The target was a PadR family transcriptional regulator from Bacillota.

Target sequence: MNSQYKKGILELCVLSLIEQEDLYGYEIVQRISPRIEVTESTIYPLLRRLTKEGYCRTYMRDSSEGPARKYYVITTVGKKHLSKMVGDWKVFSLEVNYFLEGVNVDESQNELD

Starting minibinder sequence: QPYYELTANEYILIILKEVGLTISDVPEDFAEAFSDFELESEEDAKEFKNEMIEYLYDHGILQ

Predicted structure:
Amino acid sequence: MNSQYKKGILELCVLSLIEQEDLYGYEIVQRISPRIEVTESTIYPLLRRLTKEGYCRTYMRDSSEGPARKYYVITTVGKKHLSKMVGDWKVFSLEVNYFLEGVNVDESQNELD
Amino acid sequence: QPYYELTANEYILIILKEVGLTISDVPEDFAEAFSDFELESEEDAKEFKNEMIEYLYDHGILQ
């Protein structure tokens, strides 16, 4: 799969997660990786790009059990961008699914959960 | 030499040395997580170091 295609999907996933809850980078990786094959090598550059583009911002939070953590917070601009991406995805996925009807899928995919 | 004149990879090696590690102590794809980091200010270098420390802690390499 083209890395640019996967990157756009991951932006949607990351923004949807931080829209619901402030998270630090490792938590974001841990929530996505069970469903989409990713590591810090993919997610951390993406988070820095989203921050630079103004879709999220960061703050530091101290911890008694480890290093201080950089948390990611969605911005107002990020929420508007996410809303557009979700709408676009819903339309796109419906059209794609129209063509996927009747294609047999190996049931082993369901074990990713 | 000012830190913003270094590549991310050069700064990675400096930070690892500061915490008593070498590149062989970290995962093979470690540098990829930080290769896009832009070191344009003192704040950038501090953020870079903090993100590396978080990574090393999360992977059980550093306490």
């Amino acid at each position: 799969m083209n890395s640019q295609y996967k990157k756009g999907i991951l932006e949607l996933c990351v923004l949807s997660l931080i829209e619901q809850e402030d998270l630090y980078g490792y938590e974001i990786v841990q929530r996505i990786s069970p469903r989409i094959e990713v590591t810090e090598s993919t997610i951390y550059p993406l988070l820095r790009r989203l921050t630079k583009e103004g879709y999220c911002r960061t703050y530091m939070r101290d911890s008694s059990e480890g290093p201080a953590r950089k948390y990611y917070v969605i911005t107002t601009v990020g929420k508007k961008h996410l809303s557009k991406m979700v709408g676009d995805w819903k339309v796109f996925s419906l059209e794609v699914n129209y063509f996927l009807e009747g294609v047999n899928v190996d049931e082993s995919q369901n074990e990713l959960d | 030499q000012p830190y913003y004149e270094l590549t991310a990879n050069e700064y990675i090696l400096i930070i690892l040395k500061e915490v008593g590690l070498t590149i062989s102590d970290v995962p093979e794809d470690f540098a990829e997580a930080f290769s896009d980091f832009e070191l344009e200010s003192e704040e950038d270098a501090k953020e870079f170091k903090n993100e590396m420390i978080e990574y090393l802690y999360d992977h059980g390499i550093l306490q």

All structures and binding outcomes described here were computed predictions, not experimental measurements.

With E47M/E51D in place, predicted binding to the target was weaker than for the starting design, which remained the incumbent. Both positions lay in binder helix 3, where Glu47 had formed a salt bridge with target Lys70, and Glu51 with both Arg48 and Lys70. Methionine removed one negative charge and aspartate shortened the reach of the other, which probably loosened the pairing with this basic patch. The variant could not be placed reliably, so its contacts were unknown.

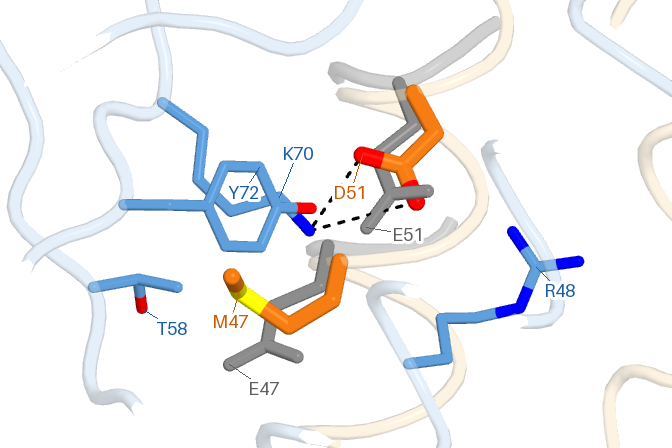
E51D and E47M near target Arg48 and Lys70, with old side chains in gray, new ones in orange and target residues in blue. Dashes in these pictures mark polar contacts in a single prediction; some don't hold up in repeat predictions, and the text doesn't count them.

D36E/E38Q/E51K/Y55W in the binder was expected to lower affinity sharply and was discarded. In the incumbent, loop residues Asp36 and Glu38 had paired with target Arg48 and Lys52, respectively, and Tyr55 of helix 3 had rested against target Glu40. No dependable complex emerged. Placing lysine at position 51, between target Arg48 and Lys70, plausibly turned attraction into repulsion, although the four effects could not be separated.

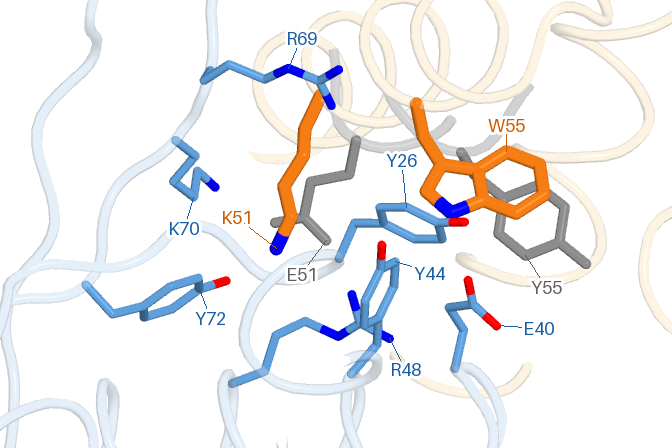
E51K and Y55W laid onto the earlier design's pose, near target Glu40, Arg48 and Lys70.

S24D/E51D was predicted to render the binder more potent, and this variant became the incumbent. Asp51 kept the salt bridge to target Lys70 but lost the packing against it and the bridge to Arg48, while binder Ala33 gained contact with target Tyr44. Loop position 24 made no lasting target contact in either form. The contacts did not explain the gain, but the acceptance of Asp51 here suggested that E47M had been the liability in the first variant.

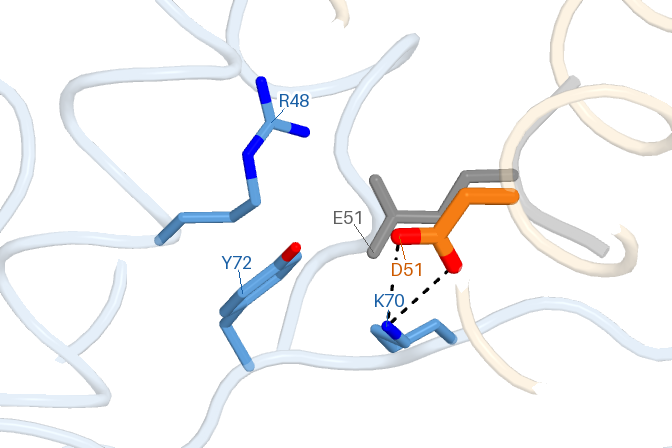
E51D beside target Arg48, Lys70 and Tyr72.

Relative to the incumbent, F37Y/E47K/Y55M/D58Q seemed in the prediction to strongly disfavor complex formation, and it was dropped. Binder Phe37 had lain against target Arg48, and Tyr55 against target Glu40 and Tyr44. Binder Glu47 and Asp58 had paired with target Lys70 and Arg69, respectively. Reversing one of these charges and neutralizing the other probably suited the basic surface poorly, but the bound arrangement was uncertain and no single substitution could be blamed.

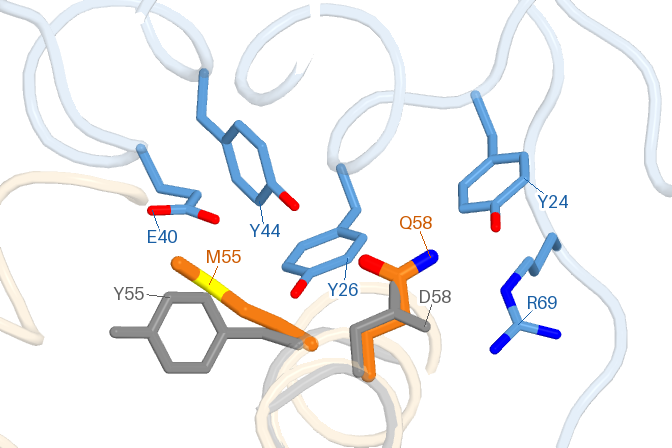
D58Q and Y55M laid onto the earlier design's pose, near target Tyr26, Glu40, Tyr44 and Arg69.

In variant N50Q, computed binding was roughly preserved, and the incumbent was retained. Asn50 in helix 3 had made no consistent target contact, whereas the longer glutamine reached target Met60 and hydrogen-bonded to the Ala68 backbone. Binder Asp51 and Glu54 also gained contacts, but Asp29, Glu32 and Ala33 lost theirs with target Thr39, Ser41 and Tyr44, respectively. Gains along helix 3 may therefore have been offset around helix 2.

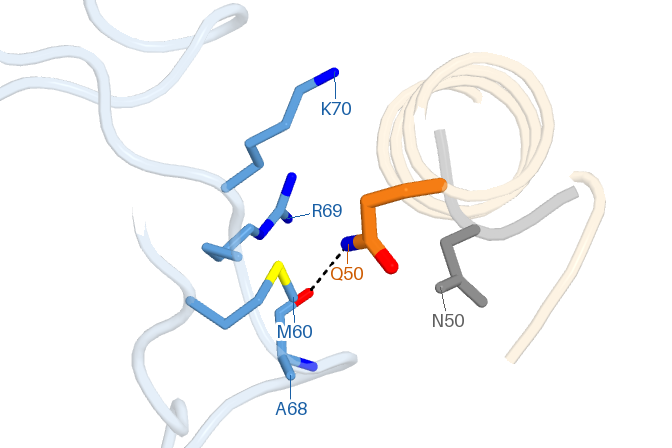
N50Q beside target Met60 and Ala68.

With I14V/E54Q in place, modelled binding was weaker than for the incumbent, and neither substitution was kept. Position 14 in helix 1 did not engage the target before or after. In helix 3, Gln54 lay against target Arg69 and hydrogen-bonded to the Lys70 backbone, just as Glu54 had. The unchanged contacts offered no explanation, though the loss of a negative charge beside two basic residues was a possible cause.

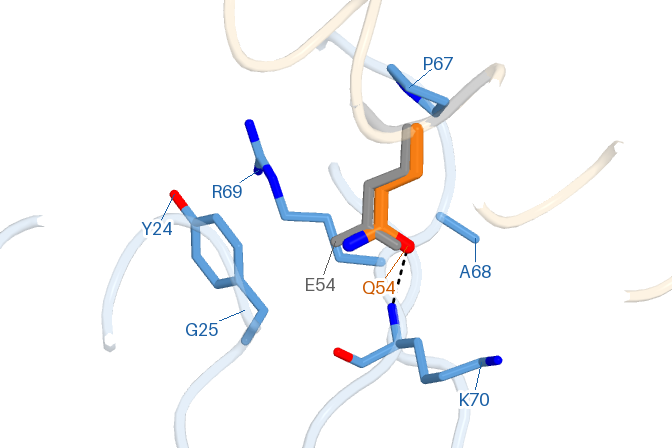
E54Q beside target Arg69 and Lys70.

E54Q alone was expected to lower affinity as well, and was set aside. Glutamine again preserved the contacts with target Arg69 and Lys70. Binder Asp51 gained a salt bridge to target Arg48, while Glu32 and Ala33 lost their packing against target Ser41 and Tyr44. Exchanging the carboxylate for an amide of similar size was thus enough for a predicted loss without I14V, suggesting that the charge was useful in this background.

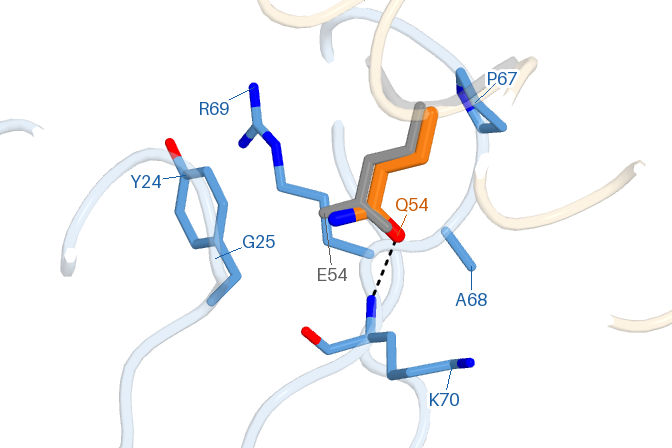
E54Q with target Pro67, Ala68, Arg69 and Lys70.

E47Q/Y57F was predicted to render the binder less potent than the incumbent and was not adopted. The salt bridge from position 47 to target Lys70 became a hydrogen bond, whereas Phe57 in helix 3 still covered target Gly66 and Pro67 as tyrosine had. Elsewhere, binder Glu54 gained a bridge to target Arg69 and Ala33 lost contact with target Tyr44. The missing charge at position 47 was a plausible cause, consistent with the Met47 and Lys47 variants, but a role for the tyrosine hydroxyl was not excluded.

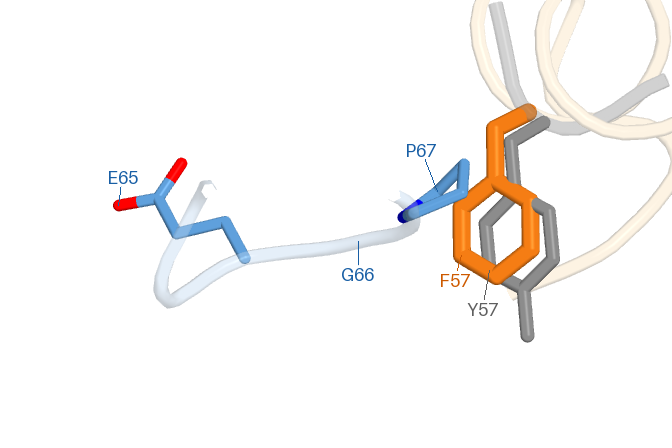
Y57F beside target Glu65, Gly66 and Pro67.

Relative to the incumbent, F48S/E54Q seemed in the model to favor complex formation, and both substitutions were carried forward. Binder position 48, in helix 3, had no stable target contact with either side chain. Gln54 stayed against target Arg69 but lost its bond to the Lys70 backbone, and binder Asp51 gained a bridge to target Arg48. Because E54Q alone had been unfavorable despite that same bridge, the benefit appeared to come from F48S or from the combination, perhaps through a change in how helix 3 was seated.

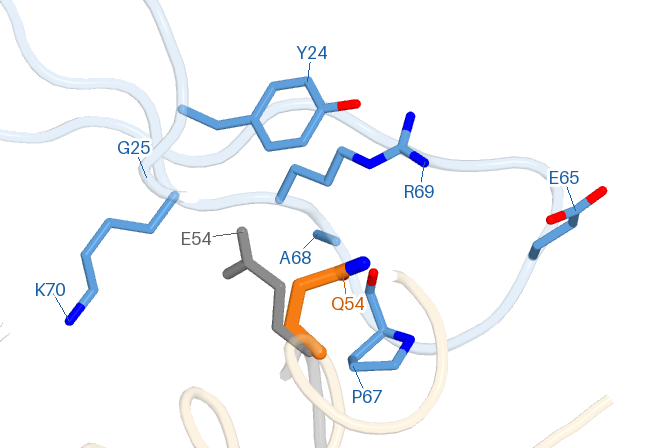
E54Q near target Glu65, Pro67, Arg69 and Lys70.

In variant E38D, computed binding was enhanced, giving a new incumbent. Glu38, in the loop after helix 2, had only grazed target Lys52, and the shorter aspartate made no persistent contact. Binder Asp36 gained packing against target Arg48, however, and Asp58 against target Tyr24. The benefit was therefore probably indirect, possibly an adjustment of the loop with its charge conserved.

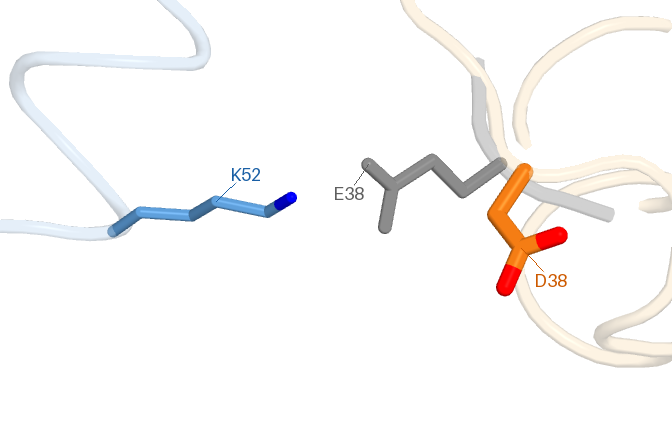
E38D near target Lys52.

With Y3W/S48L/D51E/Q54E in place, predicted binding was stronger than for the incumbent, which this variant replaced. Two substitutions restored the original glutamates. Glu51 bridged target Arg48 and Lys70 as Asp51 had, and its longer side chain also packed against Lys70. Glu54 kept the contacts of glutamine while returning a charge beside target Arg69. Binder Trp3 and Leu48 made no regular target contact, and the two contacts gained with E38D disappeared. The glutamates offered the most direct explanation, but their share was not resolved by this variant.

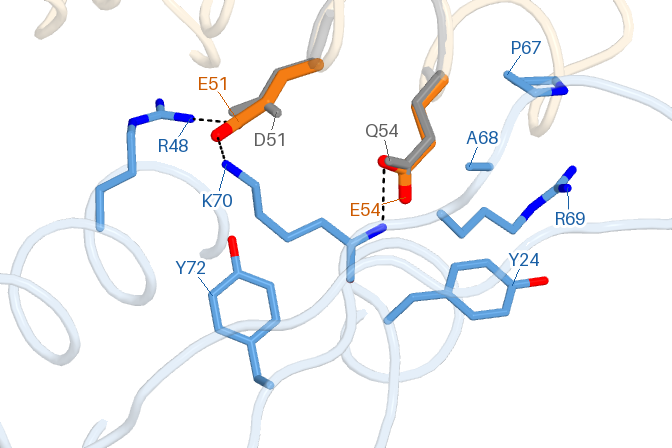
Q54E and D51E beside target Arg48, Arg69 and Lys70.

E54Q in this new background was expected to lower affinity, so Glu54 stayed. Glutamine remained against target Arg69 but lost the hydrogen bond to the Lys70 backbone, while binder Tyr57 gained contact with target Glu65. This single reversal supported a contribution from Q54E to the preceding gain, plausibly because a carboxylate both accepts hydrogen bonds well and complements nearby positive charge.

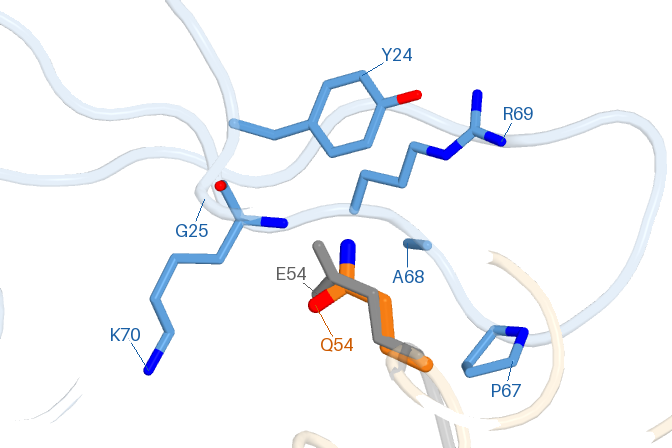
E54Q among target Tyr24, Ala68, Arg69 and Lys70.

F34M/E51R/I53A/D58S was predicted to render the binder far less potent and was rejected. Phe34 in helix 2 had contacted target Tyr44, Ile53 in helix 3 had contacted target Pro67, and Asp58 had engaged target Tyr26 and Arg69. The variant had no well-defined position on the target. Like the earlier lysine, Arg51 presumably clashed in charge with target Arg48 and Lys70, though the loss of an aromatic ring, a branched side chain and a second acid could all have contributed.

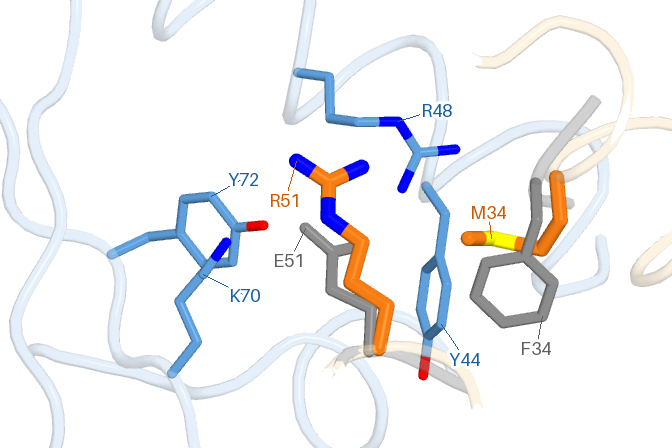
E51R and F34M laid onto the earlier design's pose, near target Tyr44, Arg48 and Lys70.

Relative to the incumbent, A33P seemed in the prediction to greatly disfavor complex formation, and alanine was kept. In helix 2, Pro33 retained the packing against target Glu40 and Tyr44 and the backbone hydrogen bond to Arg48. It also touched target Ser41, to which binder Glu32 gained a hydrogen bond. Binder Asp29, however, lost its hydrogen bonds to target Thr39 and Ser41 and its packing against Ser41. Proline restricts the backbone and lacks an amide hydrogen, so it may have distorted the helix and displaced the preceding loop.

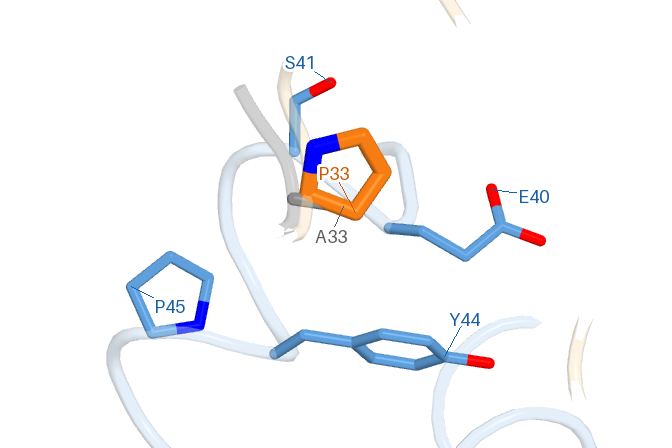
A33P beside target Glu40, Ser41 and Tyr44.

In variant N9E/E54Q, computed binding was markedly diminished, and the incumbent stood. Gln54 lay against target Pro67 as well as Arg69, but again lost the bond to the Lys70 backbone. Position 9 in helix 1 had no sustained target contact in either form. The drop exceeded that for E54Q alone, implying an added cost from N9E that the contacts did not account for.

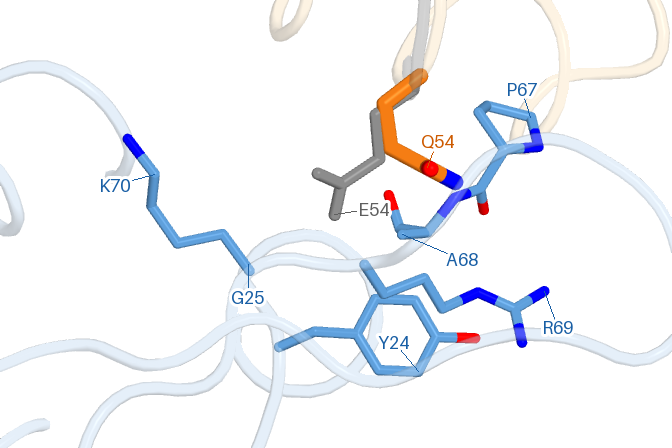
E54Q beside target Pro67, Arg69 and Lys70.

With D29R/E32Q/F37A/E54L in place, modelled binding was far weaker than for the incumbent, and the variant was discarded. Binder Asp29 had hydrogen-bonded to target Thr39 and Ser41, Glu32 had touched Ser41, and Phe37 had lain against target Arg48. A bulky arginine at 29, a missing ring at 37 and a nonpolar side chain at 54 could each have disrupted a different part of the interface, but no trustworthy complex was obtained to distinguish them.

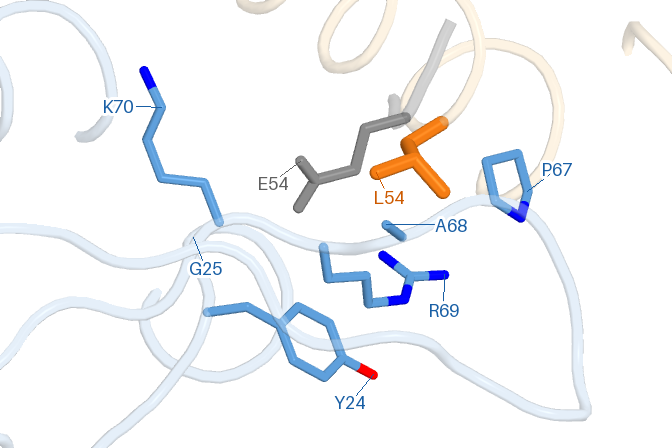
E54L near target Arg69 and Lys70.

D29E/Y57D in the binder was expected to lower affinity substantially and was not kept. Glu29 retained the hydrogen bonds to target Thr39 and Ser41, but both it and binder Glu32 lost packing against Ser41. Asp57 still touched target Pro67 and formed a salt bridge with Arg69, yet no longer covered Gly66. The new charge pair evidently did not compensate for the lost ring, the longer loop side chain, or both.

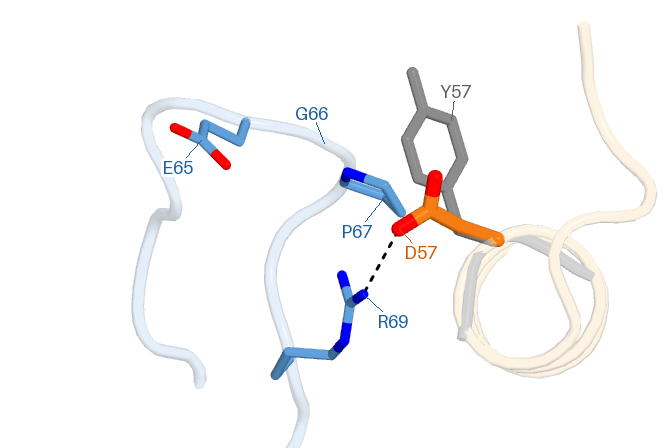
Y57D beside target Gly66, Pro67 and Arg69.

The best design overall was the incumbent established by Y3W/S48L/D51E/Q54E. It had a confidently modelled interface and was predicted to bind far better than the starting design.

Final sequence: QPWYELTANEYILIILKEVGLTIDDVPEDFAEAFSDFDLESEEDAKELKNEMIEYLYDHGILQ

Its net substitutions were Y3W/S24D/E38D/F48L. None of the new side chains contacted the target consistently, so the contacts did not explain the overall gain, which may have arisen through the binder's conformation or charge.

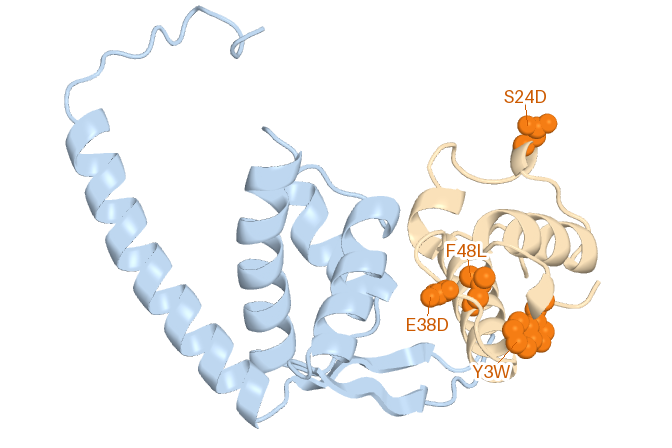
The final complex, with the target in pale blue, the binder in pale orange and side chains that differ from the start as orange spheres.

Taken together, the predictions favored an acidic face on binder helix 3 opposite target Arg48, Arg69 and Lys70, with glutamate at 47, 51 and 54 and aspartate at 58, supported by Asp36 in the loop. Aspartate was tolerated at 51, whereas glutamine at 54 featured in a gain only when introduced with F48S. Around these charges, the favored design placed aromatic Phe34, Phe37 and Tyr55 against target Tyr44, Arg48 and Glu40, respectively, and Ile53 and Tyr57 against the target loop at Pro67. It also used a short acid, Asp29, to hydrogen-bond with target Thr39 and Ser41, a small alanine at 33, and His59 to bond with target Glu40. The predictions disfavored proline at 33 and variants that put positive charge at 29, 47 or 51, neutralized 47 or 58, or removed the rings at 34, 37 or 57, although all of these except the proline were tested only alongside other substitutions.